# Designing a minibinder against a bacterial EIIA domain

The target is a protein with an EIIA type-2 domain, a component of the bacterial phosphotransferase system.

Target sequence: MKDLQDLLQPKAIFLDIAGKDKFDVIHQIITKMGDLGLVQDTVQFEEEVIQREREIPTGLQTGTALPHARSKVVSEIVMAFARLKEGVDFGASDSEPAKLIFLFGVPNDQINEYLKLAAKLCRLLKQKKFRRKLLDAKSANQIIKILSIP

The binding site combines helices, strands and loops, with both hydrophobic and positively charged side chains. A 94-residue minibinder faced it with two helices.

Starting binder sequence: MPRFRIRRPRRRRGRFRSRRFTLKASYDLLSVFDALLRRINEGSDDVLEFTFKNSSFSEDSFEIVHELAEIFGLDFEIFELPGGRIRIDYWRKR

In silico complex, binder last:
Amino acid sequence: MKDLQDLLQPKAIFLDIAGKDKFDVIHQIITKMGDLGLVQDTVQFEEEVIQREREIPTGLQTGTALPHARSKVVSEIVMAFARLKEGVDFGASDSEPAKLIFLFGVPNDQINEYLKLAAKLCRLLKQKKFRRKLLDAKSANQIIKILSIP
Amino acid sequence: MPRFRIRRPRRRRGRFRSRRFTLKASYDLLSVFDALLRRINEGSDDVLEFTFKNSSFSEDSFEIVHELAEIFGLDFEIFELPGGRIRIDYWRKR
């Protein structure tokens, strides 16, 4: 069973990026994922994530968002983490702009595995101390340590 | 891992509001996750009902149903339906 730490790479952690809106944020993250070889067809993957985000916004209460898509262009679950310089609206019900972004690509045959990971992540994100650690982290390695959950 | 009882549907009692909402992809828990996200954004108190084929429902599925309830602050119940189907109801905790 995969865990969040199995998906983390220091290079897939993007600190203090600025975006005009949620679609610009998604574009920047996916472009960087493509540069890292995590996603081969970034044009198709971005279209899938943007379409999914338009259907049901992925902003969670507490300044976080989980843009995601099931996709044929990924062979394993892929994840990137981004922290934004300024919060960006991802449609959360409390209207809080998101600063902590977890973007996932999910193969069609790994939906249940993804949902277990997303559920674990969402539980952690409810904790104020956990979110503060992510907001205050100074390096990608610190982010990995925070997300390496027992 | 907690075990969940699968029950046959019972007639609902009382006058609470319910909103039946059946996904055409009745065996895809990602569609359940997405629909629960929409419910939170709409602020609804309705009962949400999802139907799956039993053959696609596993112990893994029980765990995910439970975890989704925890994420969204919901209670849930699972029912066996005729024709080899499972129904999951979610509603807001009191």

All structures and binding outcomes here were computed by a model, and none was measured experimentally. Each design was made from the running best and compared with it. Substitutions always refer to the binder.

## Design 1: Ser31Asp

Ser31, in the binder's first helix, had no steady contact with the target. Replacing it with aspartate gave a better predicted binder, which became the running best. Asp31 formed a salt bridge with target Arg70, probably because its carboxylate offered the complementary charge that serine lacked.

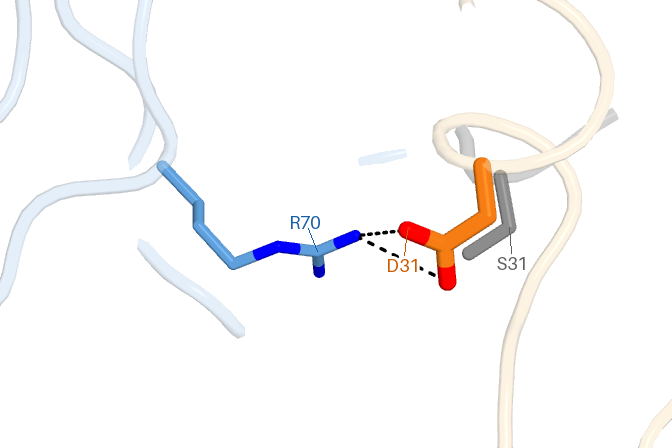
Ser31Asp beside target Arg70, with the old side chain in gray, the new one in orange and target residues in blue. Here and below, any dashes link polar atoms that lie close in one sampled model; the description keeps to bonds found in a majority of the models.

## Design 2: Leu29Gly, Phe33His, Ile64Leu and Ile71Met

Leu29 grazed target Asn112 and Leu115, while Phe33 packed against His68 and Leu115. In the second helix, Ile64 lay against target Asn112, Leu115 and Lys116, and Ile71 against Ala119 and Cys122.

This design was far less likely to bind, by the model, which could not place it reliably. Three substitutions altered the neighbours of target Leu115, so disturbed hydrophobic packing is plausible, though no single change can be blamed.

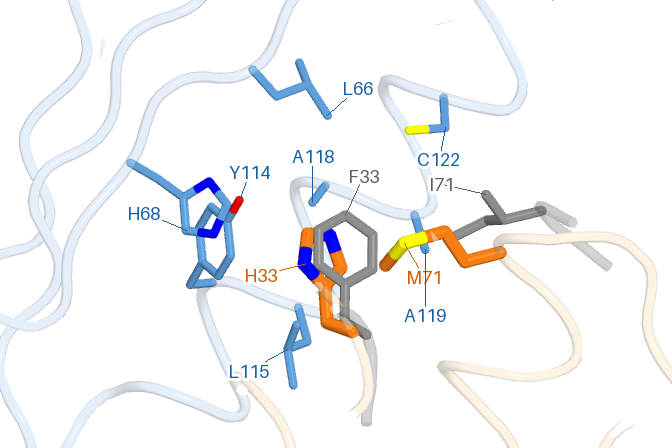
Ile71Met and Phe33His, with target residues including His68, Leu115, Ala119 and Cys122.

## Design 3: Leu30Gln, Leu37Gln, Arg38Ala and Ile71Glu

Leu30 packed against target Arg70, Ile111 and Tyr114, Leu37 against Thr58, Arg38 against Ile56, and Ile71 against Ala119 and Cys122.

The set was predicted to be strongly deleterious, and no dependable bound arrangement emerged. Three hydrophobic side chains had become polar or charged, and such groups are generally costly to bury without hydrogen-bond partners.

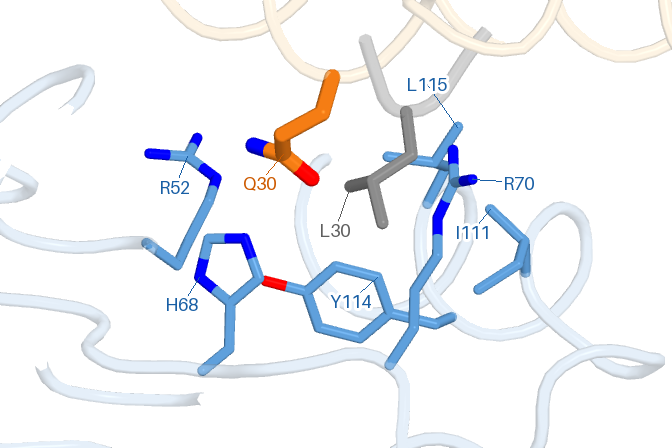
Leu30Gln among target residues including Arg70, Ile111 and Tyr114.

## Design 4: Ile40Lys, Asn41Arg, Ile71Val and Glu80Asp

Ile40 only brushed target Ser93, and Asn41 hydrogen-bonded to the backbone of target Pro57. Ile71 packed against target Ala119 and Cys122, while Glu80, on a strand, had no steady partner.

The modelled interaction got stronger, and all four substitutions were carried forward. Lys40 rested on target Gln61, and Arg41 packed against Pro57 and hydrogen-bonded to the Gly91 backbone. Val71 kept isoleucine's contacts, including a backbone hydrogen bond to target Lys126, and Asp80 stayed out of contact. Longer reach into the target's loops may have helped, but the individual contributions were not separated.

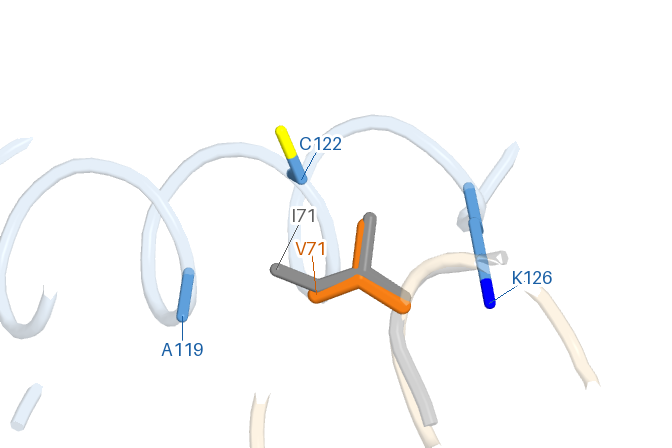
Ile71Val beside target Ala119, Cys122 and Lys126.

## Design 5: Asp28Trp, Asp34Val, Ser61Ala and Glu67Leu

Asp28 formed a salt bridge with target Arg70 and touched Ile111. Asp34 formed one with target Arg52 and hydrogen-bonded to His68. Ser61 hydrogen-bonded to target Asn112, and Glu67 skimmed Ala119.

The result was a much poorer predicted binder. Val34 packed against target Arg52 and Ile56, and Leu67 against Ala119, but Trp28 and Ala61 held no steady contacts. Binder Asp31 also lost its salt bridge. New packing, and a salt bridge from binder Glu63 to target Lys116, apparently could not offset the lost polar interactions.

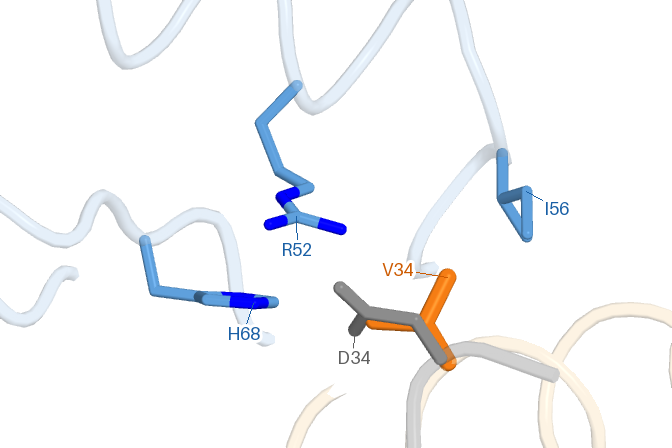
Asp34Val beside target Arg52, Ile56 and His68.

## Design 6: Asp34Tyr and Gly43Ala

Asp34 engaged target Arg52 and His68, whereas Gly43 sat in a loop without a steady partner. The pair was predicted to be severely damaging.

Tyr34 hydrogen-bonded to both target residues and packed against Ile56, but it could not form a salt bridge. Binder Asp31 and Phe33 lost their respective contacts with target Arg70 and His68, suggesting that the bulky ring unsettled its neighbours. Ala43 made no steady contact, though an effect on its loop remains possible.

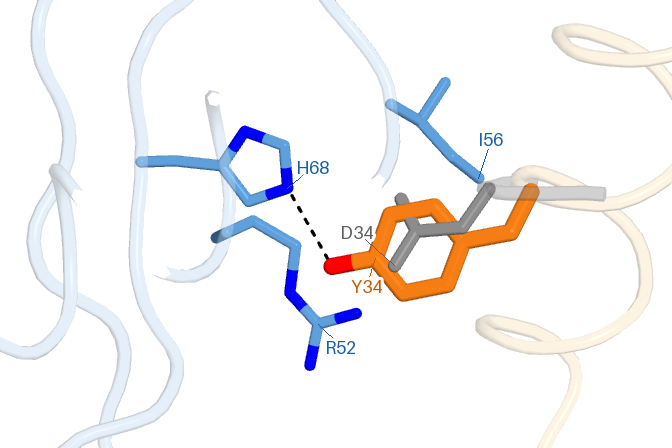
Asp34Tyr with target Arg52, Ile56 and His68.

## Design 7: Asp60Glu

Asp60, in the second helix, packed against target Lys116 and formed a salt bridge with it. Lengthening it by one methylene was predicted to be neutral, and the running best stood.

Glu60 kept both interactions and gained a hydrogen bond to target Asn112, while binder Ser61 lost its own bond to that residue. With charge preserved, the exchange seems to have balanced out.

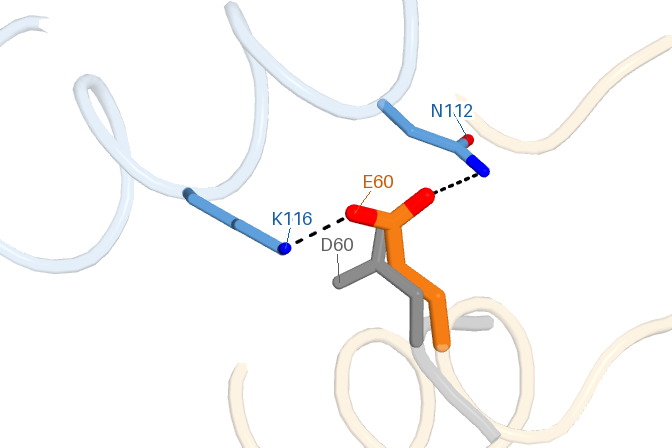
Asp60Glu beside target Asn112 and Lys116.

## Design 8: Leu30Met, Asp34Ser, Arg38Phe and Glu70Ala

Leu30 lay against target Arg70, Ile111 and Tyr114, and Asp34 paired with Arg52 and His68. Arg38 touched target Ile56 and hydrogen-bonded to the Glu55 backbone. Glu70 bonded through its own backbone to target Lys126.

The modelled interaction got much weaker. Met30 additionally reached target His68 and Val106, and Ala70 kept the backbone bond. However, Ser34 offered only a hydrogen bond to target Arg52, and Phe38 only packing against Ile56. The polar losses probably outweighed methionine's wider reach.

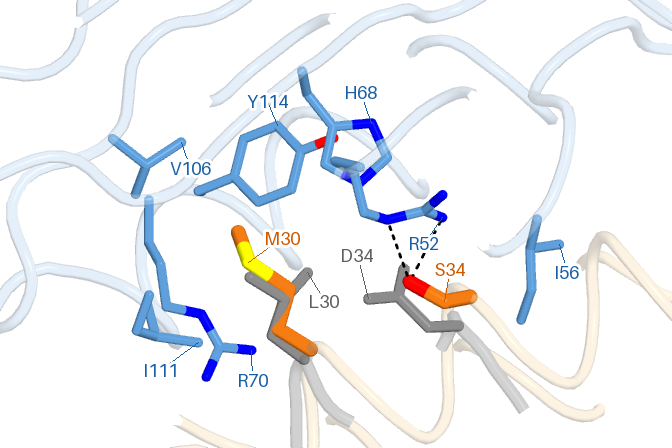
Leu30Met and Asp34Ser, with target residues including Arg52, His68, Ile111 and Tyr114.

## Design 9: Leu29Ala, Asp34Thr, Leu37Phe and Ile64Met

Leu29 grazed target Asn112 and Leu115, and Asp34 engaged Arg52 and His68. Leu37 lightly touched target Arg52, Ile56, Leu60 and His68, while Ile64 packed against Asn112, Leu115 and Lys116.

By the model, binding became far less likely, and the binder's position was too uncertain to assign contacts. The missing charge at position 34 or crowding by Phe37 could have contributed.

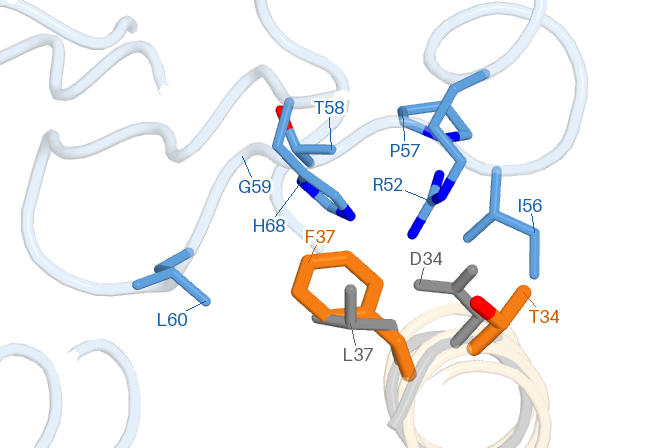
Leu37Phe and Asp34Thr, with target residues including Arg52, Ile56, Leu60 and His68.

## Design 10: Asp34Val and Arg41Met

Asp34 paired with target Arg52 and His68, and Arg41 with Pro57 and the Gly91 backbone. Making both hydrophobic produced a far poorer predicted binder.

Val34 packed against target Arg52 and Ile56, and Met41 spread over Pro57, Gly91, Ala92 and Ser93. Neither kept its predecessor's polar bonds, which suggests that broader packing was an inadequate replacement here.

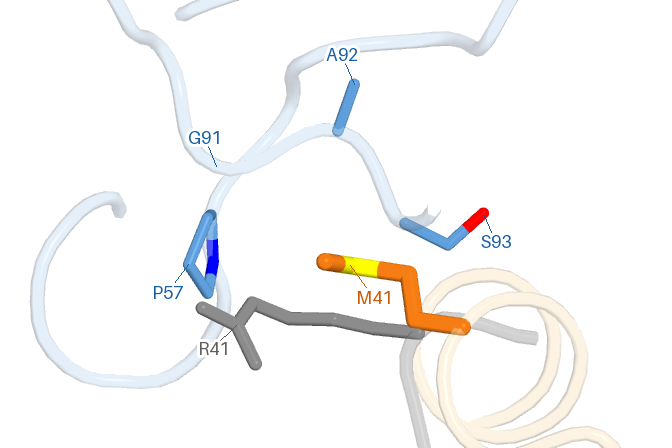
Arg41Met beside target Pro57, Gly91, Ala92 and Ser93.

## Design 11: Leu37Glu and Glu70Asp

Leu37 made glancing contact with target Arg52, Ile56, Leu60 and His68, and the backbone of Glu70 bonded to target Lys126. These substitutions were predicted to be highly deleterious, leaving no trustworthy model of the complex.

Glu70Asp conserved charge, so the likelier cause was a carboxylate at position 37, near hydrophobic target residues. Neither change was tested alone.

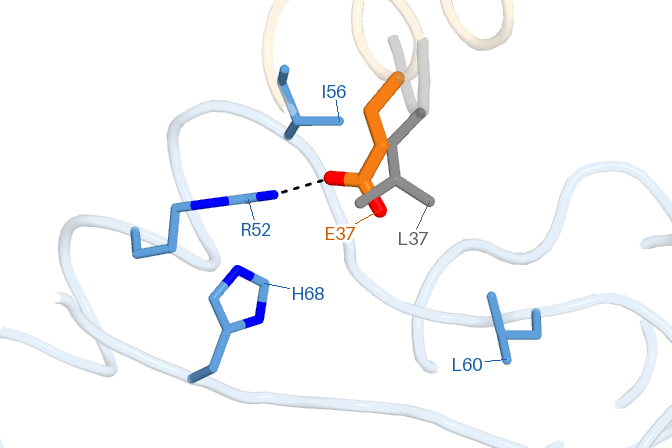
Leu37Glu among target Arg52, Ile56, Leu60 and His68.

## Design 12: Leu29Phe and Lys40Leu

Leu29 brushed target Asn112 and Leu115, and Lys40 packed against target Gln61. The modelled interaction got weaker with this pair.

Phe29 still made only light contact, now including target Ile111, and Leu40 merely skimmed Gln61 and Ser93. Binder Glu63 gained a salt bridge to target Lys116, while Ser61 lost its hydrogen bond. The added hydrophobicity apparently bought no snug fit.

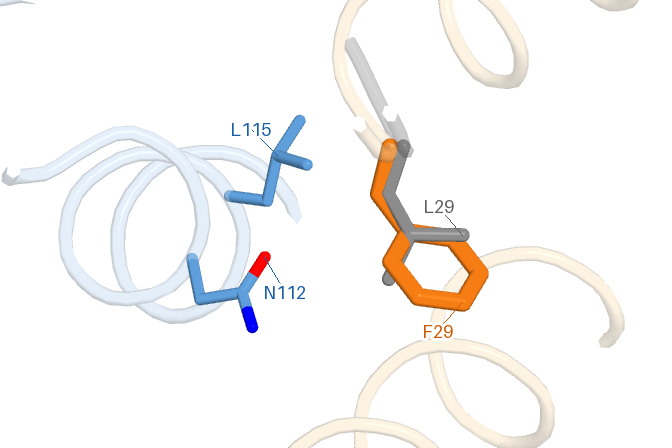
Leu29Phe beside target Asn112 and Leu115.

## Design 13: Tyr27Lys and Lys93Arg

Tyr27 and Lys93 both lay in binder loops, without steady target contacts. The substitutions were predicted to be advantageous, and this design became the running best. Neither new residue held a steady contact either, so the contacts do not explain the gain.

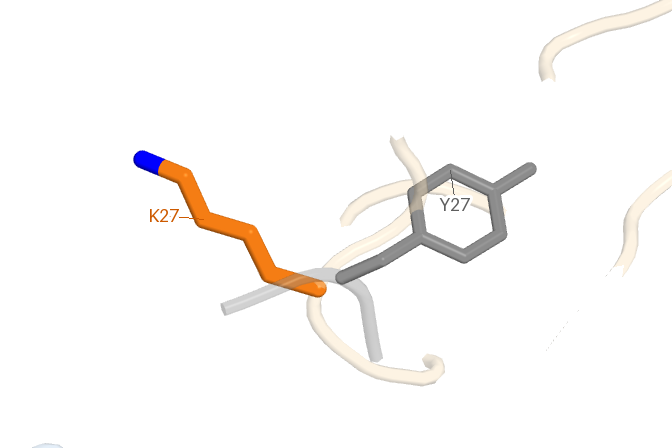
Tyr27Lys, with no target residue close enough to be drawn.

## Design 14: Asp34Tyr and Tyr90Asp

Asp34 still engaged target Arg52 and His68, while Tyr90, on a strand, had no steady target partner. This combination was much less likely to bind, by the model.

As in design 6, Tyr34 made hydrogen bonds but no salt bridge, and binder Asp31 and Phe33 lost their contacts with target Arg70 and His68. The repetition points toward Tyr34, although Asp90, also out of contact, might have affected the binder's fold.

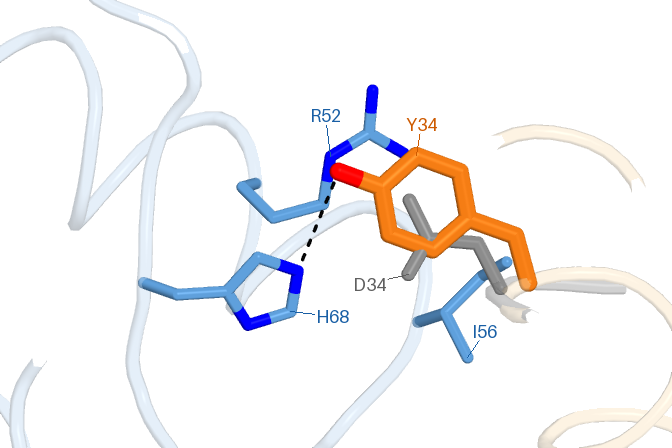
Asp34Tyr near target Arg52, Ile56 and His68.

## Design 15: Asp28Ala

Asp28, in the loop before the first helix, formed a salt bridge with target Arg70 and packed against Ile111. Shortening it to alanine gave a poorer predicted binder.

Ala28 held no steady contact, and binder Asp31 lost its bridge to target Arg70, as it had with Trp28. Binder Lys27 settled against that arginine instead. Asp28 may therefore both attract Arg70 and position it for Asp31.

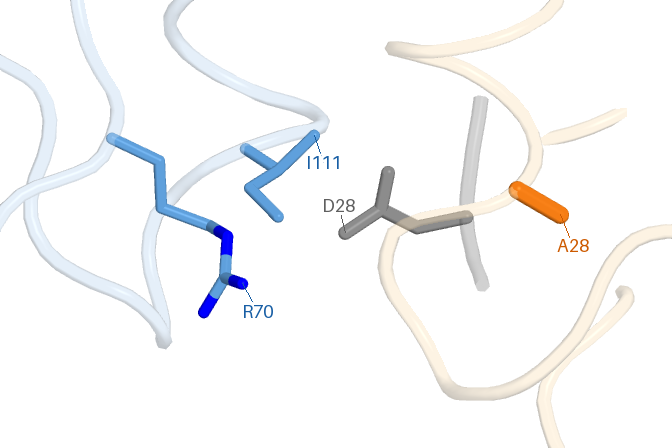
Asp28Ala beside target Arg70 and Ile111.

## The overall best design

Design 13 was the overall best, a far better predicted binder than the start, with a confidently modelled interface. It carried Tyr27Lys, Ser31Asp, Ile40Lys, Asn41Arg, Ile71Val, Glu80Asp and Lys93Arg.

Final binder sequence: MPRFRIRRPRRRRGRFRSRRFTLKASKDLLDVFDALLRRKREGSDDVLEFTFKNSSFSEDSFEIVHELAEVFGLDFEIFDLPGGRIRIDYWRRR

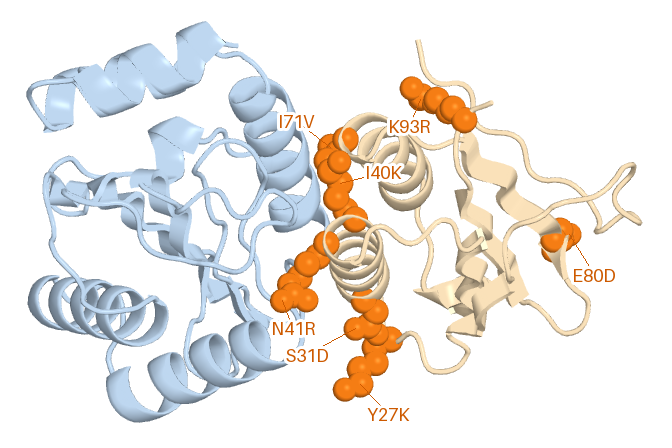
The final complex, with the target in pale blue, the binder in pale orange and side chains that differ from the start as orange spheres.

## What this target wants from a binder

The predictions favor acidic side chains facing the target's basic ones. Single substitutions supported aspartate at binder positions 28 and 31, opposite target Arg70, and either acid at 60, opposite Lys116. Asp34 paired with target Arg52 and His68, and every design replacing it fared much worse, although always alongside other changes. Binder Glu67 added a salt bridge to target Arg123.

The favored hydrophobic contacts came from binder Leu30 on target Ile111 and Tyr114, Phe33 and Ile64 on Leu115, and Val71 on Ala119 and Cys122. Toward the target's loops, the best design used long basic side chains at 40 and 41, with Arg41 bonding to the Gly91 backbone.

The predictions argue against trading salt bridges for extra packing, making the hydrophobic positions polar, or replacing binder Leu37, whose three variants all appeared in designs that could not be placed reliably. Because most substitutions came in groups, these cautions are firmer as patterns than as verdicts on single residues.